Client: The target is an ArsR family transcriptional regulator: MENKCNCPEELVEGYARKLKVCGHPLRLKMLCLIERQDCCVSELWQCLDQPQPVISQHLAVLKDKGIVDSATEGNKRIYRIVDPFVQNIIAGFDGILPEKSSQ

The starting antibody Fv is: VH: EVQLVESGGGLVQPGGSLRLSCAASGFDLSYYFIHWVRQSPGKGLEWVARIKKSGSSERYADSVKGRFTISADTSKNTAYLQMNSLRAEDTAIYYCSREGRYSGRGFEYWGQGTLVTVSS VL: DIQMTQSPILLSASVGDRVTITCRASQDIHNFLAWYQQRTNGSPRLLIYSADNLASGVPSRFSGSRSGTDFTLTISSLQPEDIADYYCQQDFFSRYTFGAGTKVEIK

Co-folded model of the target and the binder:
């Protein structure tokens, strides 16, 4: 009967902004690789066959929006998804990337 | 039932070598990070190494780098720790553990441990 | 490397007491902090992951919390079976640093 949605407007707008940032194909691939802890976090450009400056620009966008964070480990910079909403979304994509090494 | 069973511990002289095994059952080892964590009376728990067979993701603690090698055999669903140039400070109980597939989920499964003693 | 400073080293309490164990990270690790229990002659057992999530099969008297780089494990009502060593661990960076441990005993 009641059509009125009682969704907190500030929460929905926040999620929408995060989804828009994640909605770039390259950023989505980067997030999937980072979340799975699969490979070459410090060398995402090699795994994705993209120039290093392009990957670095996208990482900066993700970090600026609070979706990922980085730390220096030795002479490498590693990244993790730190936003709980994005973590849950990306974990749901487990079946999107093939399990290449399972062969 | 997820299980991890370590074996291969024993007494070895300084400078010697030993290979530990971690036999996994109840899951496919290739999709998870498998860790070696050791515990000694003076130092508590110390992470040693990790591997995920589905990627080139071997990592080592600085204290063992160049001396220890972690590997896995997916056909036997078993991880290994090859320990070379052993020192007295490597004496510990060595545990095998499984980290989840996703960040921040901790080491949920642990084996019973295998004792390595490095002594003359 | 990230240092995990755990306190106290030894905690003596009575059955039924509320006990707390703290762990401080030397730098920001967000919520990437786990707590483990280890009974005498036992293997480590995961209690808490992601700072405040209770692991499967762990009694609800255990809880975790975070304030910045300070993390707390709480046992709301200490039971005899809670006699054990407790360890925190960061899992934000690949080096997986543990705290030095806290021995909990019944006085």
């Amino acid at each position: 009967m009641e059509n009125k949605c009682n969704c907190p407007e500030e929460l929905v707008e926040g999620y929408a902004r995060k989804l828009k940032v994640c909605g770039h194909p390259l950023r989505l691939k980067m997030l999937c690789l980072i979340e799975r802890q699969d490979c070459c976090v410090s060398e995402l450009w090699q795994c994705l066959d993209q120039p290093q400056p392009v990957i670095s620009q996208h990482l900066a966008v993700l970090k600026d929006k609070g979706i990922v964070d980085s730390a220096t480990e030795g002479n490498k910079r590693i990244y993790r998804i730190v936003d709980p909403f994005v973590q849950n979304i990306i974990a749901g994509f487990d079946g999107i990337l093939p399990e290449k090494s399972s062969q | 039932e997820v299980q991890l069973v370590e074996s291969g511990g024993g007494l070895v002289q300084p400078g010697g070598s030993l290979r530990l095994s971690c036999a996994a059952s109840g899951f496919d080892l290739s999709y998870y990070f498998i860790h070696w964590v050791r515990q000694s009376p003076g130092k508590g728990l110390e992470w040693v190494a990790r591997i995920k067979k589905s990627g080139s993701s071997e990592r080592y603690a600085d204290s063992v780098k160049g001396r220890f090698t972690i590997s896995a055999d997916t056909s036997k669903n078993t991880a290994y720790l090859q320990m070379n140039s052993l020192r007295a400070e490597d004496t510990a109980i060595y545990y095998c553990s499984r980290e989840g597939r996703y960040s921040g989920r901790g080491f949920e499964y642990w084996g019973q441990g295998t004792l390595v003693t490095v002594s003359s | 490397d990230i240092q995990m400073t755990q306190s106290p080293i030894l905690l003596s309490a009575s059955v039924g007491d509320r006990v707390t164990i703290t762990c401080r990270a030397s730098q920001d690790i967000h919520n990437f902090l786990a707590w483990y229990q280890q009974r005498t002659n036992g293997s480590p057992r995961l209690l808490i992951y992601s700072a405040d999530n209770l692991a499967s099969g762990v009694p609800s008297r255990f809880s975790g919390s975070r304030s910045g780089t300070d993390f707390t494990l709480t046992i709301s009502s200490l039971q005899p079976e809670d006699i054990a060593d407790y360890y925190c661990q960061q899992d934000f960076f690949s080096r997986y640093t543990f705290g030095a441990g806290t021995k909990v005993e019944i006085k």

Consultant: All structures and outcomes here are computed, so each verdict reflects a prediction rather than a measurement.

Client: Numbering each chain sequentially, with H: for heavy, L: for light and no prefix for the target, what about leucine in place of L:Phe32 and histidine in place of L:Phe92?

Consultant: Predicted binding is greatly reduced. In CDR-L1, L:Phe32 lies against Arg80 and Val82, while L:Phe92 in CDR-L3 meets Asp69 and Arg80. After the swaps no reliable pose emerges, perhaps because broad aromatic faces suit Arg80's flat charged group.

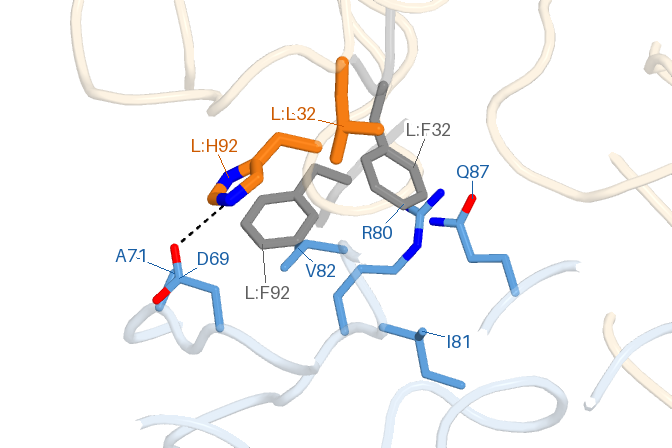
Leucine for L:Phe32 and histidine for L:Phe92 near Asp69, Arg80 and Val82, with old side chains gray, new ones orange and target residues blue. In every panel, a dashed line is a polar contact in that particular model; the text counts only contacts that most of the models share.

Client: And alanine in place of H:Ser56?

Consultant: That is predicted to be damaging. Neither residue at this CDR-H2 position touches the target consistently, so the contacts don't explain it.

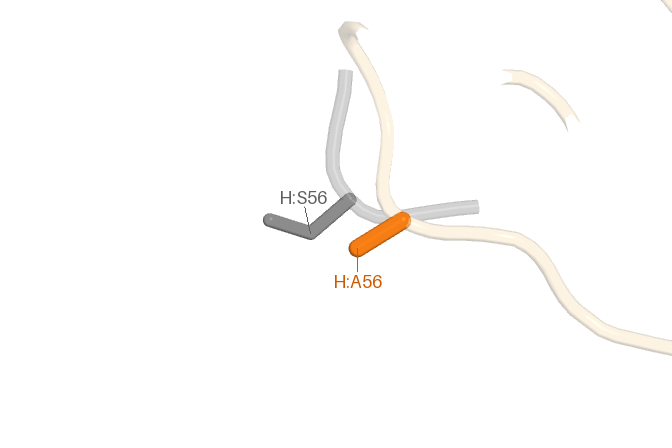
Alanine for H:Ser56, with no target residue close enough to draw.

Client: What about lysine in place of L:Phe32?

Consultant: It is predicted to be severely damaging. The ring against Arg80 and Val82 goes, and the binder's placement becomes uncertain. A positive charge beside Arg80 may add repulsion to the lost packing.

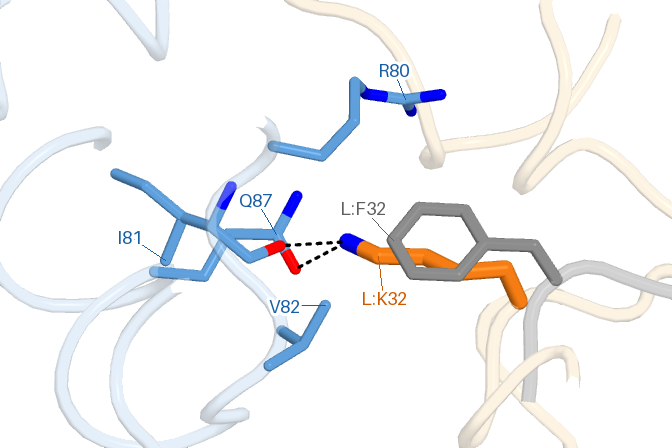
Lysine for L:Phe32 near Arg80, Ile81 and Val82.

Client: Valine in place of H:Gly55?

Consultant: Predicted binding is improved, making this the running best. Glycine in CDR-H2 only grazes Asp38, whereas valine rests against it, plausibly filling unused space. Elsewhere, L:Asn31 gains a hydrogen bond to Gln87 and L:Phe92 reaches Ser70.

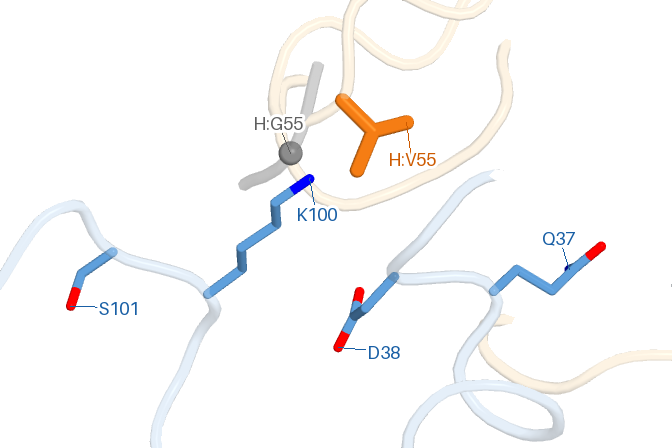
Valine for H:Gly55 near Gln37 and Asp38.

Client: How about tryptophan in place of both H:Gly100 and L:His30, with histidine in place of L:Ser94?

Consultant: This variant sharply reduces predicted binding. L:Trp30 lacks the histidine's hydrogen bond to Asp69, and H:Trp100 in CDR-H3 only brushes Asn88. The pose shifts, putting L:His94 against Arg36, Gln37 and Asp38 instead of serine's hydrogen-bond partner, Glu73. The combined bulk may not fit.

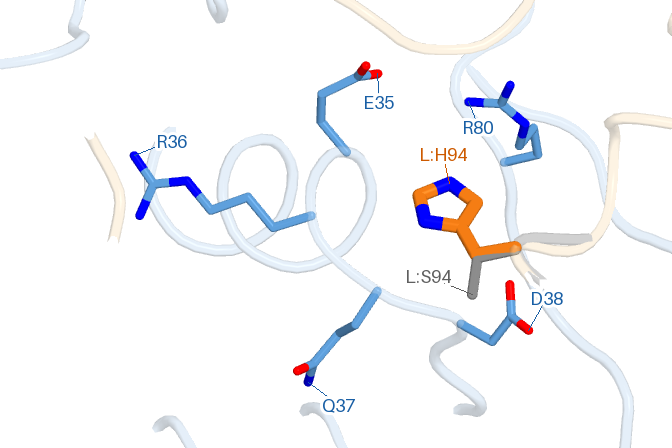
Histidine for L:Ser94 near Arg36, Gln37 and Asp38, with the old binder overlaid on the new pose.

Client: Isoleucine in place of H:Val55, and leucine in place of L:Phe32?

Consultant: The pair is predicted to be very damaging. The binder docks differently: H:Ile55 meets Ala91 instead of Asp38, and L:Leu32 meets Pro84 instead of Arg80, Ile81 and Val82. Losing that ring is again a suspect, though the swaps aren't separated.

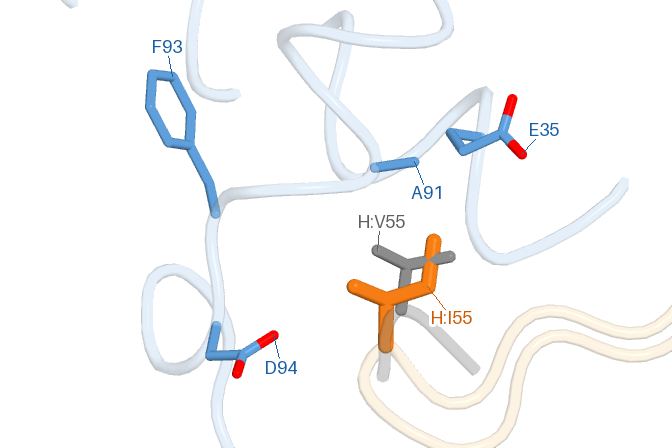
Isoleucine for H:Val55 near Ala91 and Asp94, with the old binder overlaid on the new pose.

Client: What does proline in place of H:Ser103 do?

Consultant: It reduces predicted binding. This CDR-H3 serine bonds backbone to backbone with Glu35 and hydrogen-bonds to Arg80. Proline, lacking both amide hydrogen and hydroxyl, simply leans on Arg36 and Gln37. A new salt bridge from H:Arg105 to Glu35 apparently doesn't compensate.

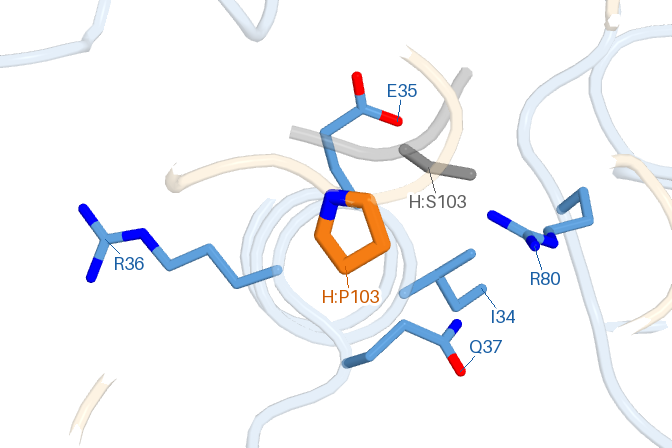
Proline for H:Ser103 near Glu35, Arg36 and Gln37.

Client: Take tyrosine in place of H:Phe33, valine in place of H:Ser103 and proline in place of L:Asn31.

Consultant: Predicted binding is strongly reduced. In a shifted pose, H:Tyr33 in CDR-H1 loses the packing against Gln37, H:Val103 leaves Glu35 for Arg80 and Gln87, and L:Pro31 drops asparagine's bond to Gln87. Several anchors vanish together, so blame can't be assigned.

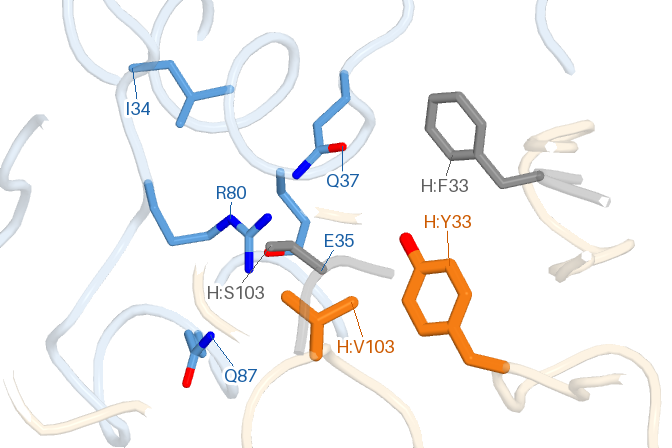
Valine for H:Ser103 and tyrosine for H:Phe33 near Glu35, Gln37 and Arg80.

Client: Serine in place of H:Val55, aspartate in place of H:Glu108 and threonine in place of L:Ser94?

Consultant: These are predicted to be tolerated, and the running best stays as it is. L:Thr94 retains a hydroxyl and the hydrogen bonds to Glu73. H:Ser55 touches Cys39 rather than Asp38, and neither acid at H:108 in CDR-H3 makes lasting contact.

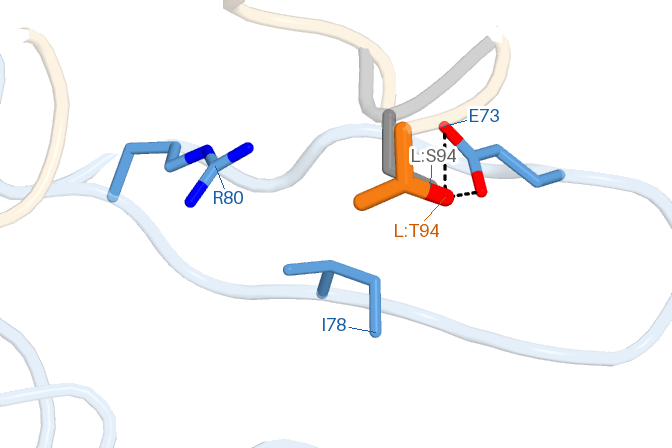
Threonine for L:Ser94 near Glu73 and Ile78.

Client: What about tyrosine in place of H:Lys52 and leucine in place of L:His30?

Consultant: Together they are predicted to be highly damaging. The CDR-H2 lysine forms a salt bridge with Asp38 and bonds to the Arg36 and Gln37 backbones; tyrosine merely touches Arg36. Leucine's side chain cannot hydrogen-bond to Asp69. The pose moves, suggesting these polar links help position the binder.

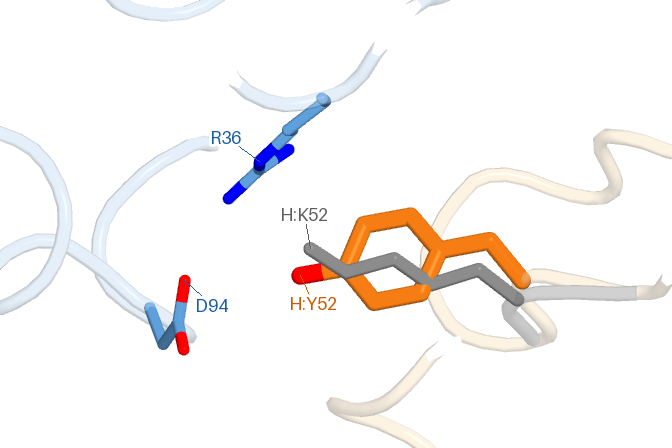
Tyrosine for H:Lys52 near Arg36 and Asp94, with the old binder overlaid on the new pose.

Client: Tyrosine in place of L:Phe32, leucine in place of L:Phe93 and threonine in place of L:Ser94?

Consultant: This variant is predicted to be advantageous, and all three swaps join the running best. L:Tyr32 keeps a ring on Arg80 and adds a hydrogen bond to the Ile81 backbone. L:Leu93 reaches beyond Ala71 to Glu73 and Ile78, and L:Thr94 also touches Ile78 while holding Glu73. A closer fit to the target's strands seems likely, with no single swap isolated.

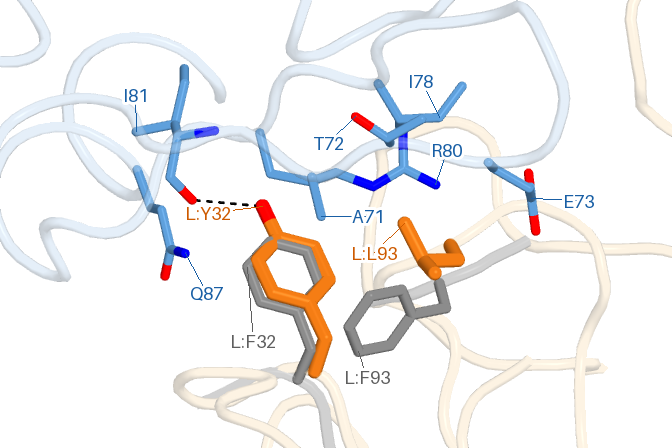
Leucine for L:Phe93 and tyrosine for L:Phe32 near Ala71, Ile78, Arg80 and Ile81.

Client: Glutamate in place of H:Tyr31, proline in place of H:Ser54 and phenylalanine in place of L:Asp91?

Consultant: They greatly reduce predicted binding. H:Tyr31 in CDR-H1 rests on Lys100, whereas glutamate sits near Glu99 and probably repels it. H:Pro54 makes no consistent contact and L:Phe91 keeps the backbone bond to Arg80, though either could strain its loop.

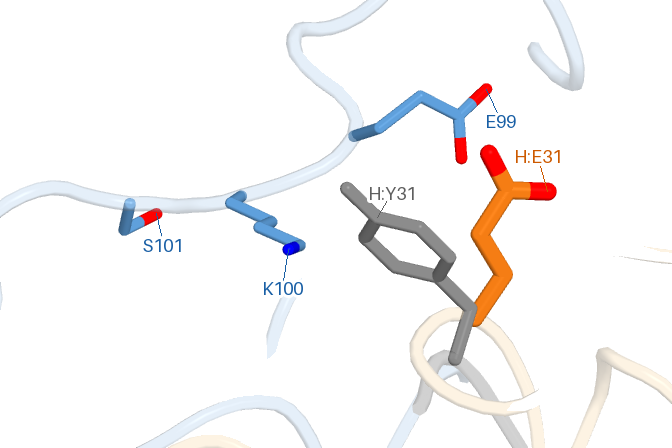
Glutamate for H:Tyr31 near Glu99 and Lys100.

Client: And histidine in place of L:Tyr32, with alanine in place of both L:Asp91 and L:Phe92?

Consultant: That is predicted to be severely damaging. All three original residues engage Arg80, and without them no dependable pose appears. The smaller side chains presumably leave that arginine poorly cradled.

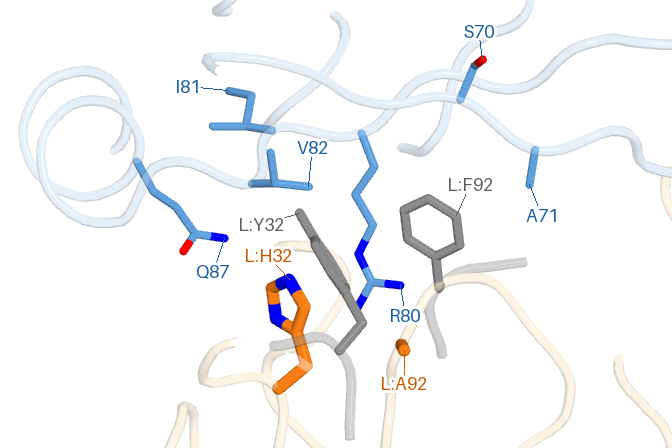
Histidine for L:Tyr32 and alanine for L:Phe92 near Arg80, Ile81 and Val82.

Client: Histidine in place of H:Tyr102 and proline in place of H:Ser103?

Consultant: Predicted binding is essentially unchanged, so this variant isn't carried forward. Proline gives up serine's hydrogen bonds to Glu35 and Gln37, but histidine makes new ones to Glu35 and Asp94. Since proline alone is unfavorable in an earlier background, histidine may be offsetting its cost.

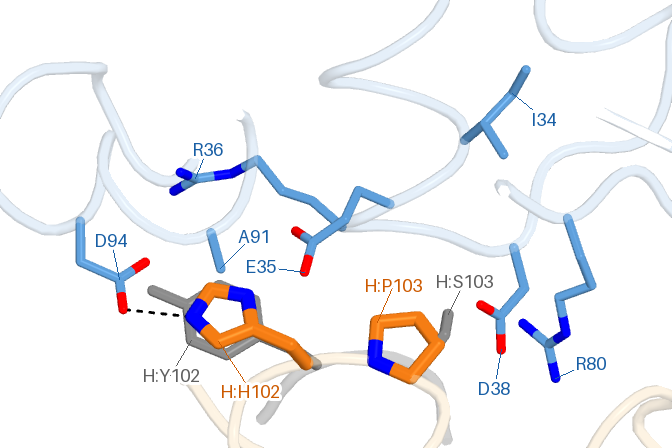
Histidine for H:Tyr102 and proline for H:Ser103 near Glu35, Ala91 and Asp94.

Client: How does tyrosine in place of both H:Val55 and L:Arg95 fare?

Consultant: Predicted binding is reduced. H:Tyr55 spreads across Gln37 through Cys40 and bonds to the Gln37 backbone, but L:Tyr95 in CDR-L3 loses a backbone hydrogen bond to Glu73. Removing that bond and a positive charge beside the acid may outweigh the wider contact.

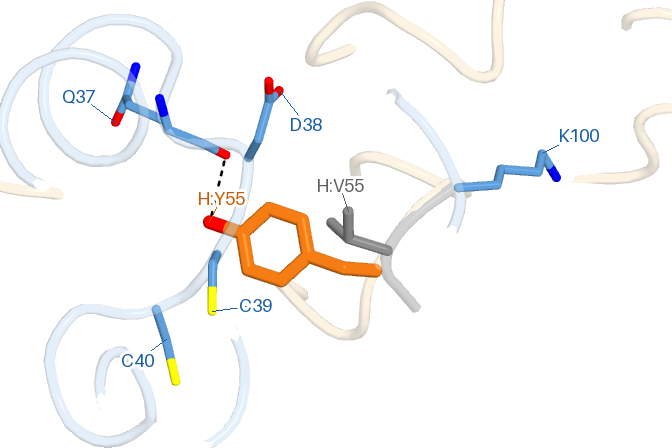
Tyrosine for H:Val55 near Gln37, Asp38, Cys39 and Cys40.

Client: Histidine in place of H:Tyr102 and serine in place of L:Asp91?

Consultant: The pair is predicted to be advantageous and enters the running best. H:His102 keeps tyrosine's bond to the Ala91 backbone and adds one to Glu35, as its two ring nitrogens allow, though H:Ser103 loses one there. L:Ser91 preserves the backbone bond to Arg80, while L:Tyr32 gains packing against Ile81 and L:Phe92 against Asp69. Either swap could be responsible.

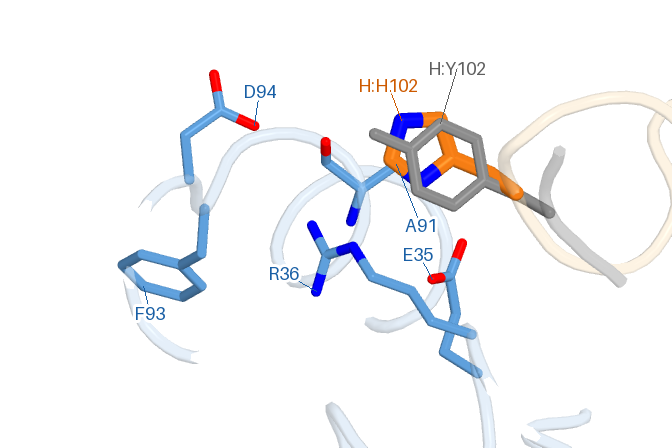
Histidine for H:Tyr102 near Glu35, Arg36 and Ala91.

Client: Which design is best overall?

Consultant: That one, with predicted binding far improved over the start. It carries H:Val55, H:His102, L:Tyr32, L:Ser91, L:Leu93 and L:Thr94: VH: EVQLVESGGGLVQPGGSLRLSCAASGFDLSYYFIHWVRQSPGKGLEWVARIKKSVSSERYADSVKGRFTISADTSKNTAYLQMNSLRAEDTAIYYCSREGRHSGRGFEYWGQGTLVTVSS VL: DIQMTQSPILLSASVGDRVTITCRASQDIHNYLAWYQQRTNGSPRLLIYSADNLASGVPSRFSGSRSGTDFTLTISSLQPEDIADYYCQQSFLTRYTFGAGTKVEIK

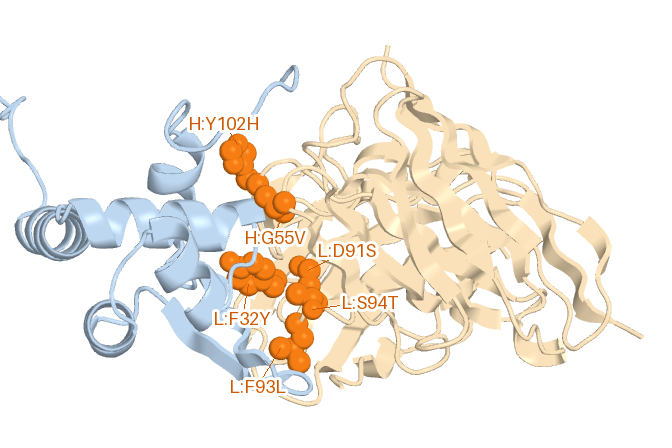
The final complex, target pale blue and binder pale orange, with side chains that differ from the start as orange spheres.

Client: So what does this target want from a binder?

Consultant: The predictions favor aromatic rings around Arg80, from L:Tyr32 and L:Phe92. Along the neighboring strands they favor L:His30 bonding to Asp69, leucine at L:93 and a small hydroxyl side chain at L:94 for Glu73. L:91 bonds through its backbone and needs no negative charge.

Around Glu35 to Asp38, they favor hydrogen-bond donors at H:Lys52, H:His102 and H:Ser103, with packing from H:Phe33 and a compact H:Val55. H:Arg101 pairs with Asp94 and Glu99, though no swap tests it.

They disfavor lysine at L:32 and, as lone swaps, proline at H:103 and alanine at H:56. Combined swaps also suggest avoiding smaller side chains at L:32 and L:92, an acid facing Glu99, and bulk that displaces polar anchors.